The target is a bacterial carrier domain-containing protein: MTAPSADILRNDVDEIIRRIRPDFKGEIKDADRLREDIGLDSLHAMELLSAVTEKYELDVDIEEVQEVKTVGDVVNFLTTTMG

The starting antibody Fv, numbered sequentially along each chain (H: heavy, L: light, target residues unprefixed), is: VH: EVQLVESGGGLVQPGGSLRLSCAASGFTRPVRSIHWVRQAPGKGLEWVAYINLNKGKTSYADSVKGRFTISADTSKNTAYLQMNSLRAEDTAVYYCARLVLIGKGPLLVHYWGQGTLVTVSS VL: DIQMTQSPSSLSASVGDRVTITCRASQSVDYLLAWYQQKPGKAPKLLIYSAISLQSGVPSRFSGSRSGTDFTLTISSLQPEDFATYYCQQFDSYPYTFGQGTKVEIK

Predicted structure:
């Protein structure tokens, strides 16, 4: 099992977030909450999840992602799921 | 092929017990969560219970709380619904269901079994 | 518990008609709502997820929309194979409650 480094995963996640919210101009930080800080509503959040699962070809139960709240949580989820 | 198959339904007296099984096959990852949904004859759908195998978390509808217990055997990729103290109003087709995001496309897929009938009658 | 109030409970329509089914949540469920089609003797089939997203393999005549706590499933041009009962389900919080269903009959 080989997974991309956390830095590679983070860059990929940032790229997807900027695609979903091209109007977001600030620095994206691990502690940024997807909804409150980045401004992703649940439709945006589902779009992020879809793009992430597609990019890494992951099949995940939706309940597995319910605890994902921050940008760092997304990376941690990916690291754990692929590891 | 991907399948969920329910079994264990049948005729039972009020106050009796049954155990339903939901066997999962063909999924690329082991089953991590299972929902049970039931449908009484001629009626709508009612969510019954859920288990998250990773967290050991369970949740139940108020109508079954205290009488039904959901569990799983990961070695058999099978979830169970233990139904005790059965009542006539528990008569229904019981479905198991799994909600999965598929990595080869941005798709949410809701997998359902074909159902197993439970009849509670004196 | 979140109540899902679905209307109408039944309707009859002709092939080609535009059909609209609504579902109202008793509190916000964000976009965490799905629409299902169920034909007699069969398990439900997912049509719409996340309130507005069309499931793969579902004809484009089906669409979903949201306005606050009001959700709409639309069939733009009803076909004979659309005879079925339709349900909404919220998955914002447990218990994941369903609407009571809408039976669509083809004239």
């Amino acid at each position: 099992m080989t997974a991309p480094s956390a830095d590679i995963l983070r860059n990929d996640v940032d790229e997807i977030i900027r695609r979903i919210r091209p109007d977001f101009k600030g620095e994206i930080k691990d502690a940024d909450r997807l909804r409150e800080d980045i401004g992703l509503d649940s439709l945006h959040a589902m779009e992020l999840l879809s793009a992430v699962t597609e990019k890494y070809e992951l099949d995940v139960d939706i309940e597995e992602v319910q605890e994902v709240k921050t940008v760092g949580d997304v990376v941690n989820f990916l690291t754990t799921t692929m590891g | 092929e991907v399948q969920l198959v329910e079994s264990g339904g049948g005729l039972v007296q009020p106050g009796g017990s049954l155990r339903l099984s939901c066997a999962a096959s063909g999924f690329t990852r082991p089953v991590r969560s299972i929902h049970w949904v039931r449908q009484a004859p001629g009626k709508g759908l009612e969510w019954v219970a859920y288990i998250n195998l990773n967290k050991g978390k369970t949740s139940y509808a108020d109508s079954v709380k205290g009488r039904f217990t959901i569990s799983a055997d990961t070695s058999k990729n099978t979830a169970y619904l233990q139904m005790n103290s059965l009542r006539a109003e528990d008569t229904a087709v019981y479905y198991c269901a799994r909600l999965v995001l598929i990595g080869k496309g941005p798709l949410l897929v809701h997998y359902w079994g074909q159902g197993t009938l439970v009849t509670v009658s004196s | 518990d979140i109540q899902m109030t679905q209307s109408p409970s039944s309707l009859s329509a002709s092939v080609g008609d535009r059909v609209t089914i609504t579902c109202r949540a008793s509190q916000s469920v964000d976009y965490l709502l799905a629409w299902y089609q169920q034909k007699p003797g069969k398990a439900p089939k997912l049509l719409i997820y996340s309130a507005i997203s069309l499931q793969s393999g579902v004809p484009s005549r089906f669409s979903g929309s949201r306005s606050g706590t009001d959700f709409t499933l639309t069939i733009s041009s009803l076909q004979p194979e659309d005879f079925a009962t339709y349900y909404c389900q919220q998955f914002d919080s447990y218990p994941y409650t369903f609407g009571q269903g809408t039976k669509v009959e083809i004239k």

Every structure and effect on binding described here comes from computational prediction, not from a laboratory test.

## Mutant 1

The starting design, our first reference, has no reliable pose from which to read contacts. Is H:G103→L with L:Y94→T affinity-enhancing, affinity-reducing or affinity-neutral?

Prediction: Affinity-neutral. The pose remains uncertain, and neither mutation is kept.

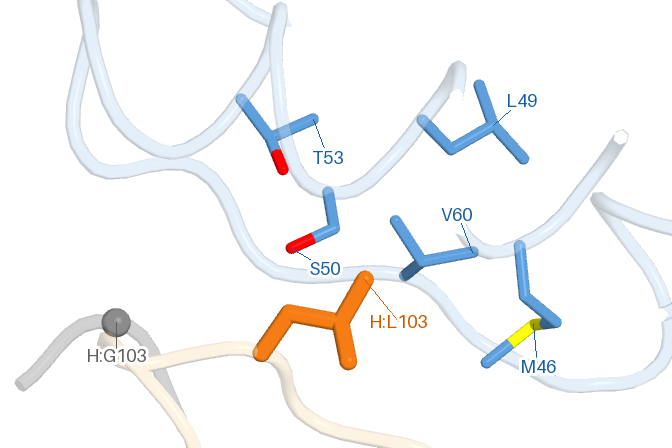
H:G103→L near M46, L49 and V60, with the old binder laid onto the new pose (old side chain gray, new orange, target residues blue). Dashes in these pictures mark polar contacts in a single prediction; the discussion ignores those that don't recur across predictions.

## Mutant 2

With contacts still unknown, would L:Y31→F with L:S50→D improve on the reference?

Prediction: No, they are roughly equal. This mutant cannot be placed reliably either, so the starting design stays.

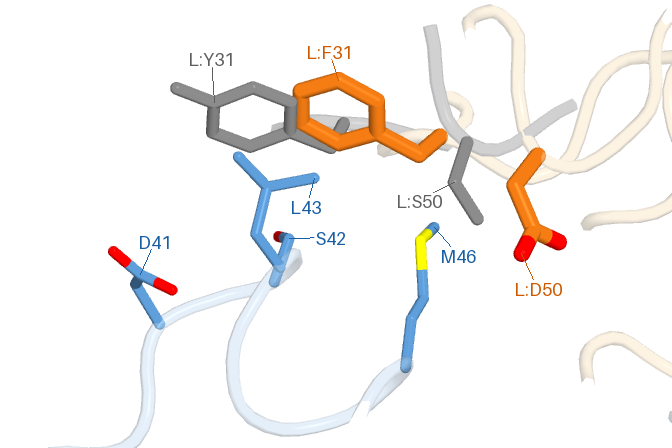
L:Y31→F and L:S50→D near D41, S42, L43 and M46.

## Mutant 3

H:I102→E and H:K104→R alter two CDR-H3 residues with no established contacts. What is the call: keep, cut or indifferent?

Prediction: Keep; binding improves, and this becomes the reference. A pose emerges, but H:E102 lies near the like-charged D59 and H:R104 has no stable partner, so their contacts do not explain the gain.

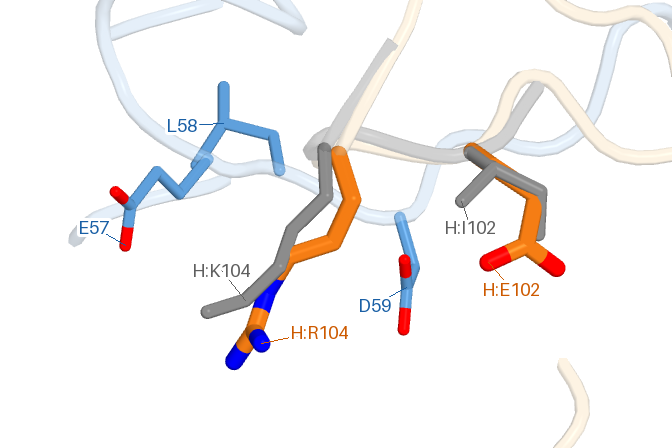
H:I102→E and H:K104→R near E57, L58 and D59.

## Mutant 4

H:L99 rests against I62, their backbones hydrogen-bonded, and L:Y96 in CDR-L3 hydrogen-bonds to Q66. Does H:L99→D with L:Y96→H outperform the reference?

Prediction: No, it underperforms and is dropped. H:D99 still meets I62 but loses the backbone bond, while L:H96 only grazes E63. A carboxylate probably suits the hydrophobic I62 poorly, though either mutation could be responsible.

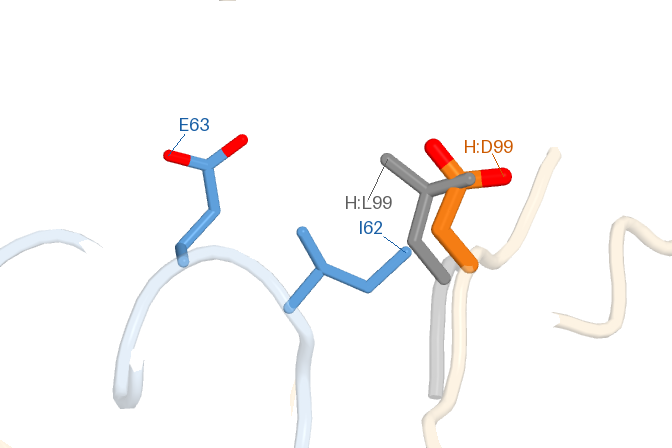
H:L99→D near I62 and E63.

## Mutant 5

In CDR-L1, L:D30 forms a salt bridge with target R35 and a hydrogen bond with S42, which L:L32 also touches. Does L:D30→E with L:L32→D improve binding, or is it a liability?

Prediction: It improves binding, and both mutations carry forward. L:E30 keeps those bonds and adds one to the S42 backbone, while L:D32 hydrogen-bonds to S42. Longer reach and an extra polar group plausibly suit this polar patch.

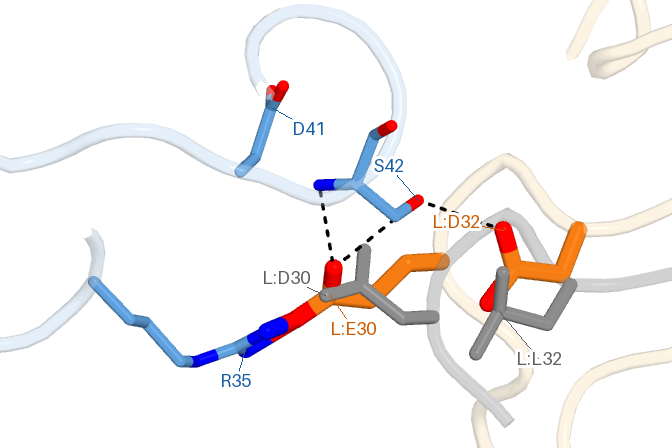
L:D30→E and L:L32→D near target R35, D41 and S42.

## Mutant 6

In CDR-H3, H:E102 lies against D59, H:G103 bonds backbone to backbone with L58, and H:L108 touches I62. How would you categorise H:E102→F, H:G103→Q and H:L108→W together?

Prediction: Affinity-reducing, so the reference stands. H:F102 reaches M46 and L49 and bonds to the V60 backbone, but H:L101 loses L49. H:Q103 touches D59 without the L58 bond, and H:W108 merely brushes M46. The loop seems to shift, giving up more than it gains.

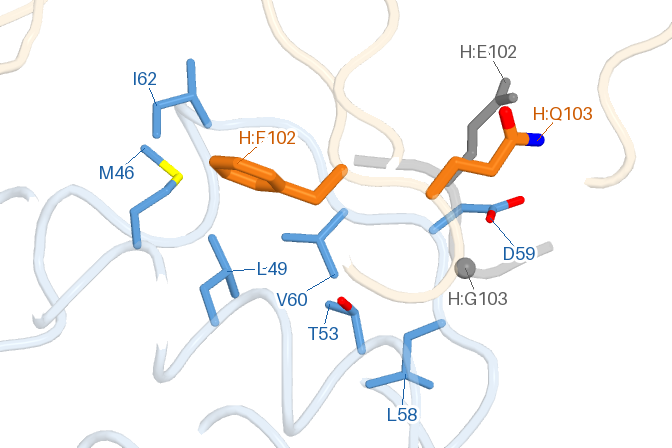
H:E102→F and H:G103→Q near M46, L49, L58 and D59, with the old binder laid onto the new pose.

## Mutant 7

H:E102 contacts D59, and L:I52 in CDR-L2 contacts L43. Would H:E102→F with L:I52→T be an improvement?

Prediction: No, a large step backward, and neither is kept. H:F102 stays beside D59, while L:T52 loses L43. An aromatic ring against an acid and a lost hydrophobic contact may both contribute.

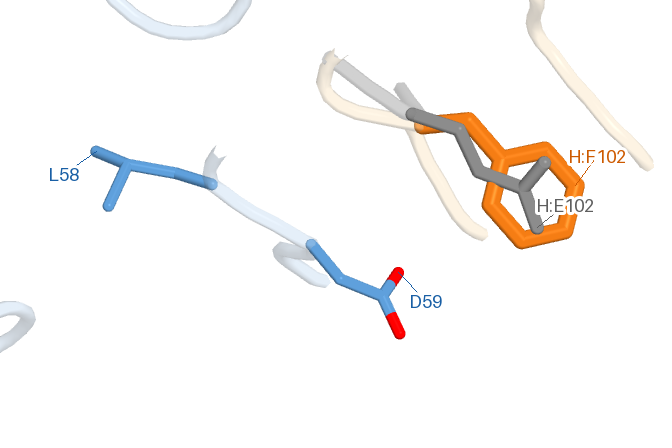
H:E102→F near L58 and D59.

## Mutant 8

H:G103 bonds to the L58 backbone. L:Y31 touches D41 and L43, and both its backbone and L:D32 hydrogen-bond to S42. Keep, cut or indifferent on H:G103→P, L:Y31→N and L:D32→E?

Prediction: Cut; binding worsens sharply, and no reliable pose remains. Proline restricts the backbone and lacks an amide hydrogen, while asparagine lacks tyrosine's broad ring, so two contact patches may be disturbed at once.

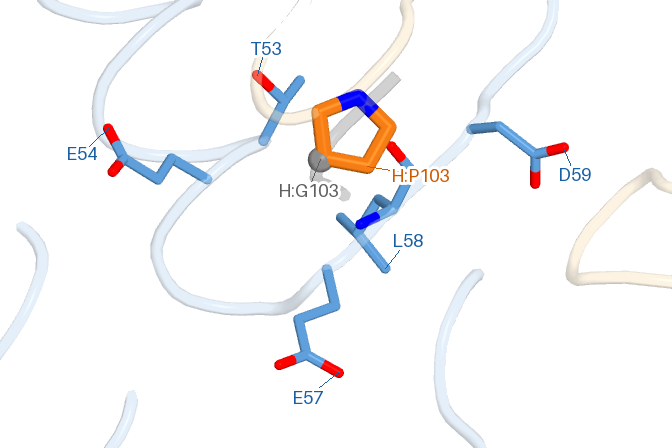
H:G103→P near E57, L58 and D59.

## Mutant 9

H:H35 in CDR-H1 hydrogen-bonds to E63, and H:L107 in CDR-H3 touches target S50. Is it correct that H:H35→Y with H:L107→S outperforms the reference?

Prediction: Yes, and it becomes the new reference. H:Y35 touches E63 without the hydrogen bond, and H:S107 makes no lasting contact. H:L101 shifts from M46 and I62 toward target S50 and T53, but these contacts do not clearly explain the gain.

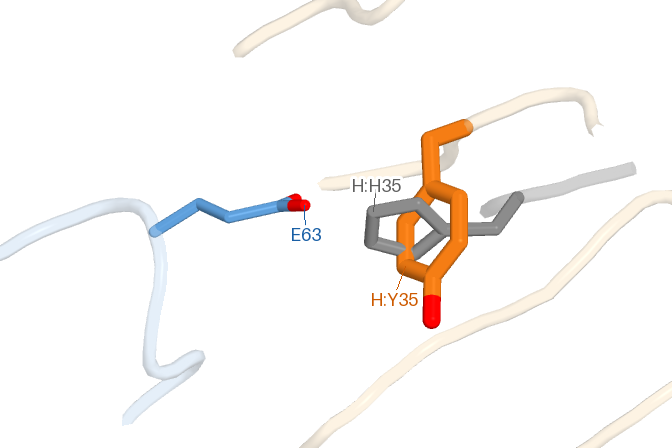
H:H35→Y beside E63.

## Mutant 10

The H:G103 backbone bonds to L58 and D59, while L:D92 in CDR-L3 grazes Q66. Is H:G103→N with L:D92→M a help or a liability?

Prediction: A liability, so it is dropped. H:N103 touches E57 and L58 and keeps the D59 bond but loses the L58 bond. L:M92 only skims target R35 and Q66. Glycine may allow a backbone shape that pairs with L58.

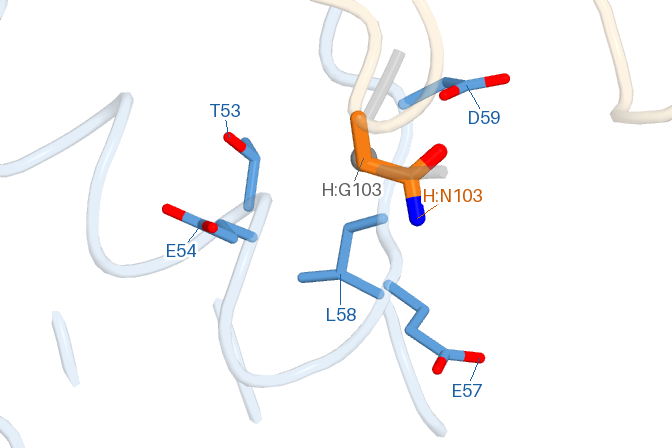
H:G103→N near E57, L58 and D59.

## Mutant 11

H:R98 in CDR-H3 forms a salt bridge with D61, L:E30 forms one with target R35, and L:Y31 lies against D41 and L43. Are H:R98→L, L:E30→H and L:Y31→E together affinity-enhancing, affinity-reducing or affinity-neutral?

Prediction: Strongly affinity-reducing, and none is kept. The pose becomes uncertain, probably because two salt bridges are removed while an acid is introduced beside D41.

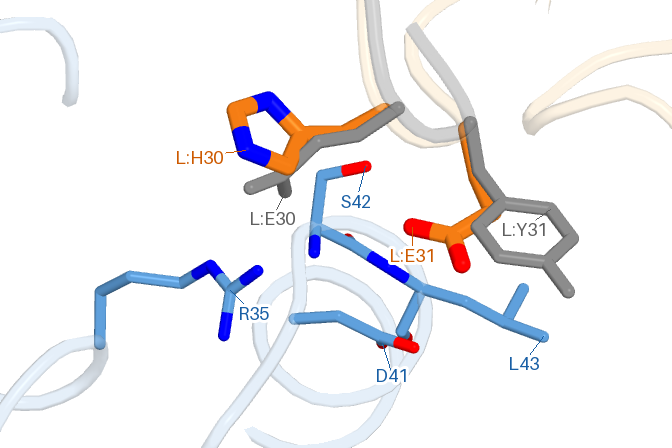
L:E30→H and L:Y31→E near target R35, D41, S42 and L43, with the mutant laid onto the earlier design's pose.

## Mutant 12

H:S33 in CDR-H1 hydrogen-bonds to D61 through both backbone and side chain, and L:D32 bonds to S42. Would H:S33→P with L:D32→S improve on the reference?

Prediction: No, a step backward, so the reference holds. H:P33 touches D61, E63 and E64 without either bond, and L:S32 hardly reaches S42. The added packing apparently cannot replace the hydrogen bonds.

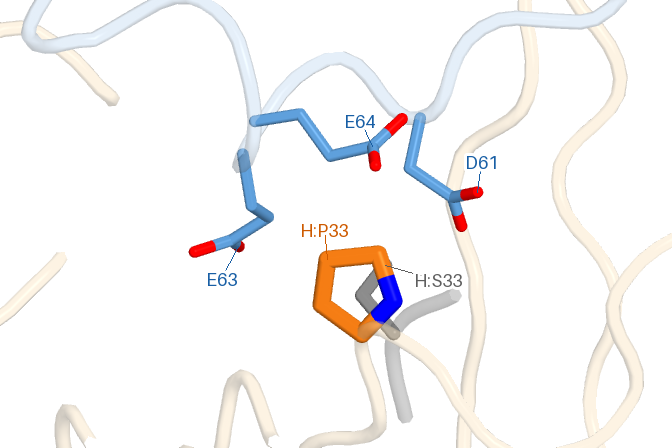
H:S33→P near D61, E63 and E64.

## Mutant 13

H:R98 pairs with D61, H:R104 touches E57, and L:D92 grazes Q66. What is the call on H:R98→N, H:R104→K and L:D92→G?

Prediction: Cut; binding worsens. H:N98 only brushes D61, the other two have no stable partner, and H:R29 loses its salt bridge to D59. Weaker charge pairing with this acidic stretch is a likely cause.

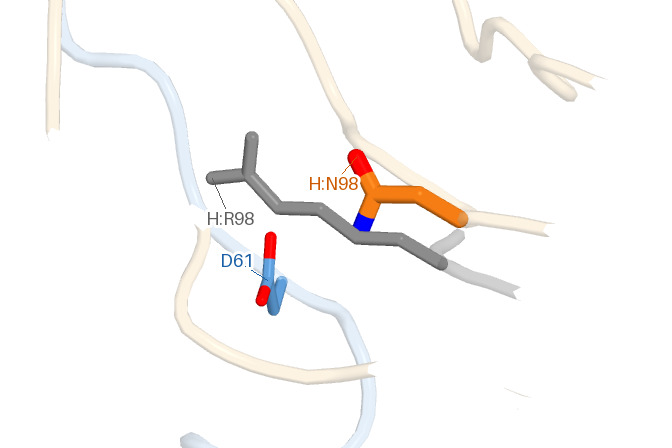
H:R98→N beside D61.

## Mutant 14

H:L101 sits against target L49, S50 and T53 and bonds to the V60 backbone, while L:S50 in CDR-L2 skims L43 and M46. Does H:L101→F with L:S50→G outperform the reference?

Prediction: No, it underperforms and is set aside. H:F101 trades T53 for M46 and I62, and L:G50 stays marginal. H:R29 and H:R32 lose bonds to D59, which suggests that the bulkier ring may unsettle neighbouring contacts.

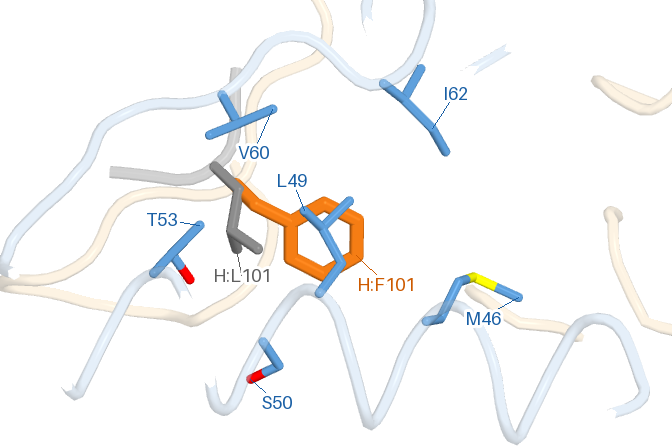
H:L101→F among target M46, L49, S50, T53 and I62.

## Mutant 15

H:K57 in CDR-H2 scarcely reaches E67, while L:Y31 lies against D41 and L43 and bonds to S42. Does H:K57→R with L:Y31→T improve binding, or is it a liability?

Prediction: It is a major liability and is discarded. H:R57 gains a salt bridge with E67, but L:T31 only grazes S42 and L43, and L:E30 loses its bond to the S42 backbone. Losing the aromatic ring probably outweighs the new bridge.

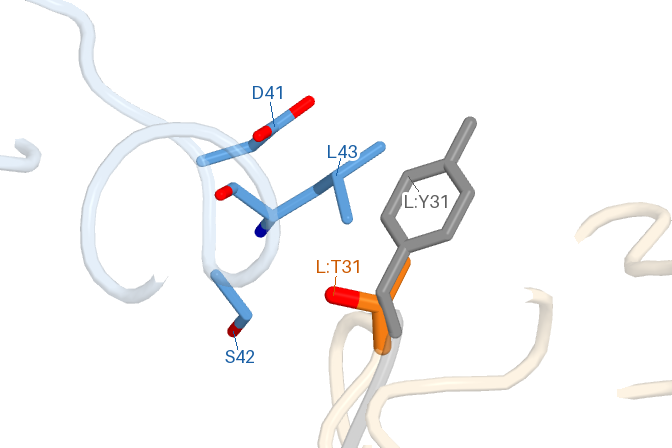
L:Y31→T near D41, S42 and L43.

## Mutant 16

L:E30 bonds to target R35 and the S42 backbone, while L:Y96 touches E63 and hydrogen-bonds to Q66. How would you categorise L:E30→Y with L:Y96→G?

Prediction: Strongly affinity-reducing, so neither is kept. L:Y30 leans on target R35 without either bond, and L:G96 has no lasting contact. L:D32 picks up a salt bridge with target R35, apparently too little to offset the lost glutamate or any gap left by glycine.

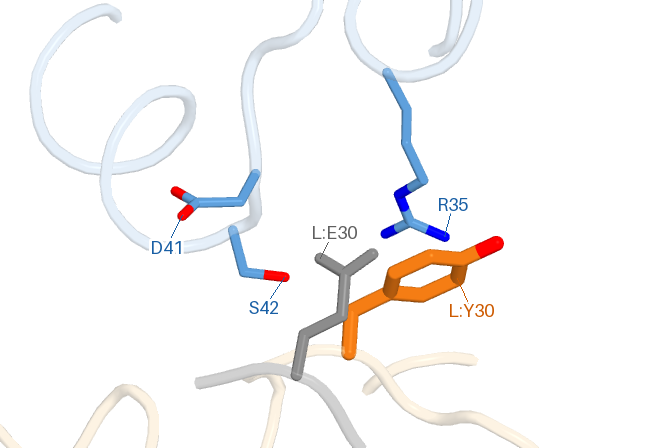
L:E30→Y near target R35, D41 and S42.

## Mutant 17

H:Y35 and L:Y96 both touch E63, L:Y96 bonds to Q66, and H:L99 holds I62 through packing and a backbone bond. Would H:Y35→R, H:L99→I and L:Y96→L together be an improvement?

Prediction: Yes, an improvement, and all three are kept. H:R35 forms a salt bridge with E63, H:I99 preserves both I62 contacts, and L:L96 has no stable partner. H:N54 also gains a hydrogen bond to E64. The new charge pair is a plausible contributor, though no mutant isolates it.

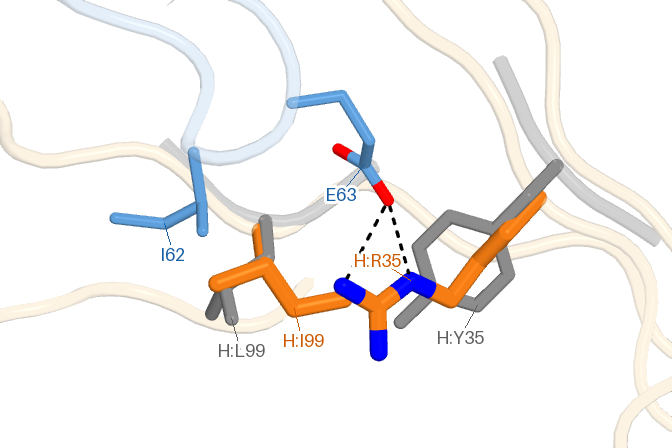
H:L99→I and H:Y35→R near I62 and E63.

## What does this target want from a binder?

The best design is mutant 17, which also carries the surviving mutations of mutants 3, 5 and 9. It has a confidently modelled interface and is predicted to bind far better than the start: VH: EVQLVESGGGLVQPGGSLRLSCAASGFTRPVRSIRWVRQAPGKGLEWVAYINLNKGKTSYADSVKGRFTISADTSKNTAYLQMNSLRAEDTAVYYCARIVLEGRGPSLVHYWGQGTLVTVSS VL: DIQMTQSPSSLSASVGDRVTITCRASQSVEYDLAWYQQKPGKAPKLLIYSAISLQSGVPSRFSGSRSGTDFTLTISSLQPEDFATYYCQQFDSYPLTFGQGTKVEIK

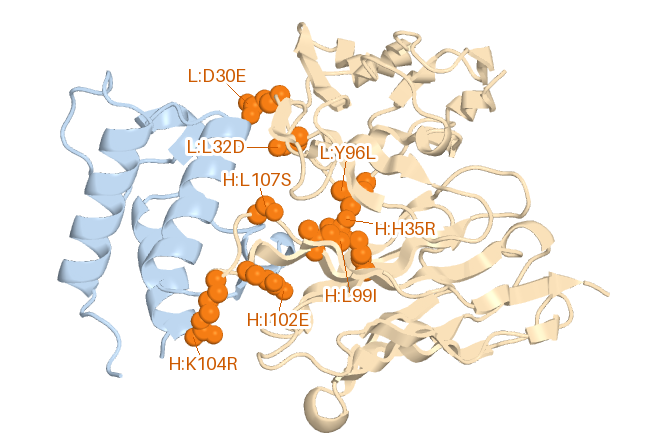
The whole final complex, with the target pale blue, the binder pale orange and side chains that differ from the start as orange spheres.

The predictions favor positive side chains along the target's acidic stretch: H:R104 at E57, H:R29 at D59, H:R98 at D61, H:R35 at E63 and H:K57 at E67. H:E102 is an unexplained exception beside D59.

They also favor backbone pairing along that stretch, with H:G103 at L58, H:L101 at V60, H:I99 at I62, and the H:S33 backbone bonded to D61. Aliphatic side chains at H:99, H:101 and H:108 suit the surface around L49 and I62.

In the light chain, the favored arrangement puts the acids L:E30 and L:D32 at the patch formed by target R35 and S42, with aromatic L:Y31 and hydrophobic L:I52 against L43.

The predictions disfavor replacing H:G103 once the pose is established, or placing an acid at H:99, proline at H:33 or phenylalanine at H:101 or H:102. They also weigh against removing the charge at H:98 or L:30, or the ring at L:31. Every mutant combines several mutations, so these preferences for single positions remain inferences.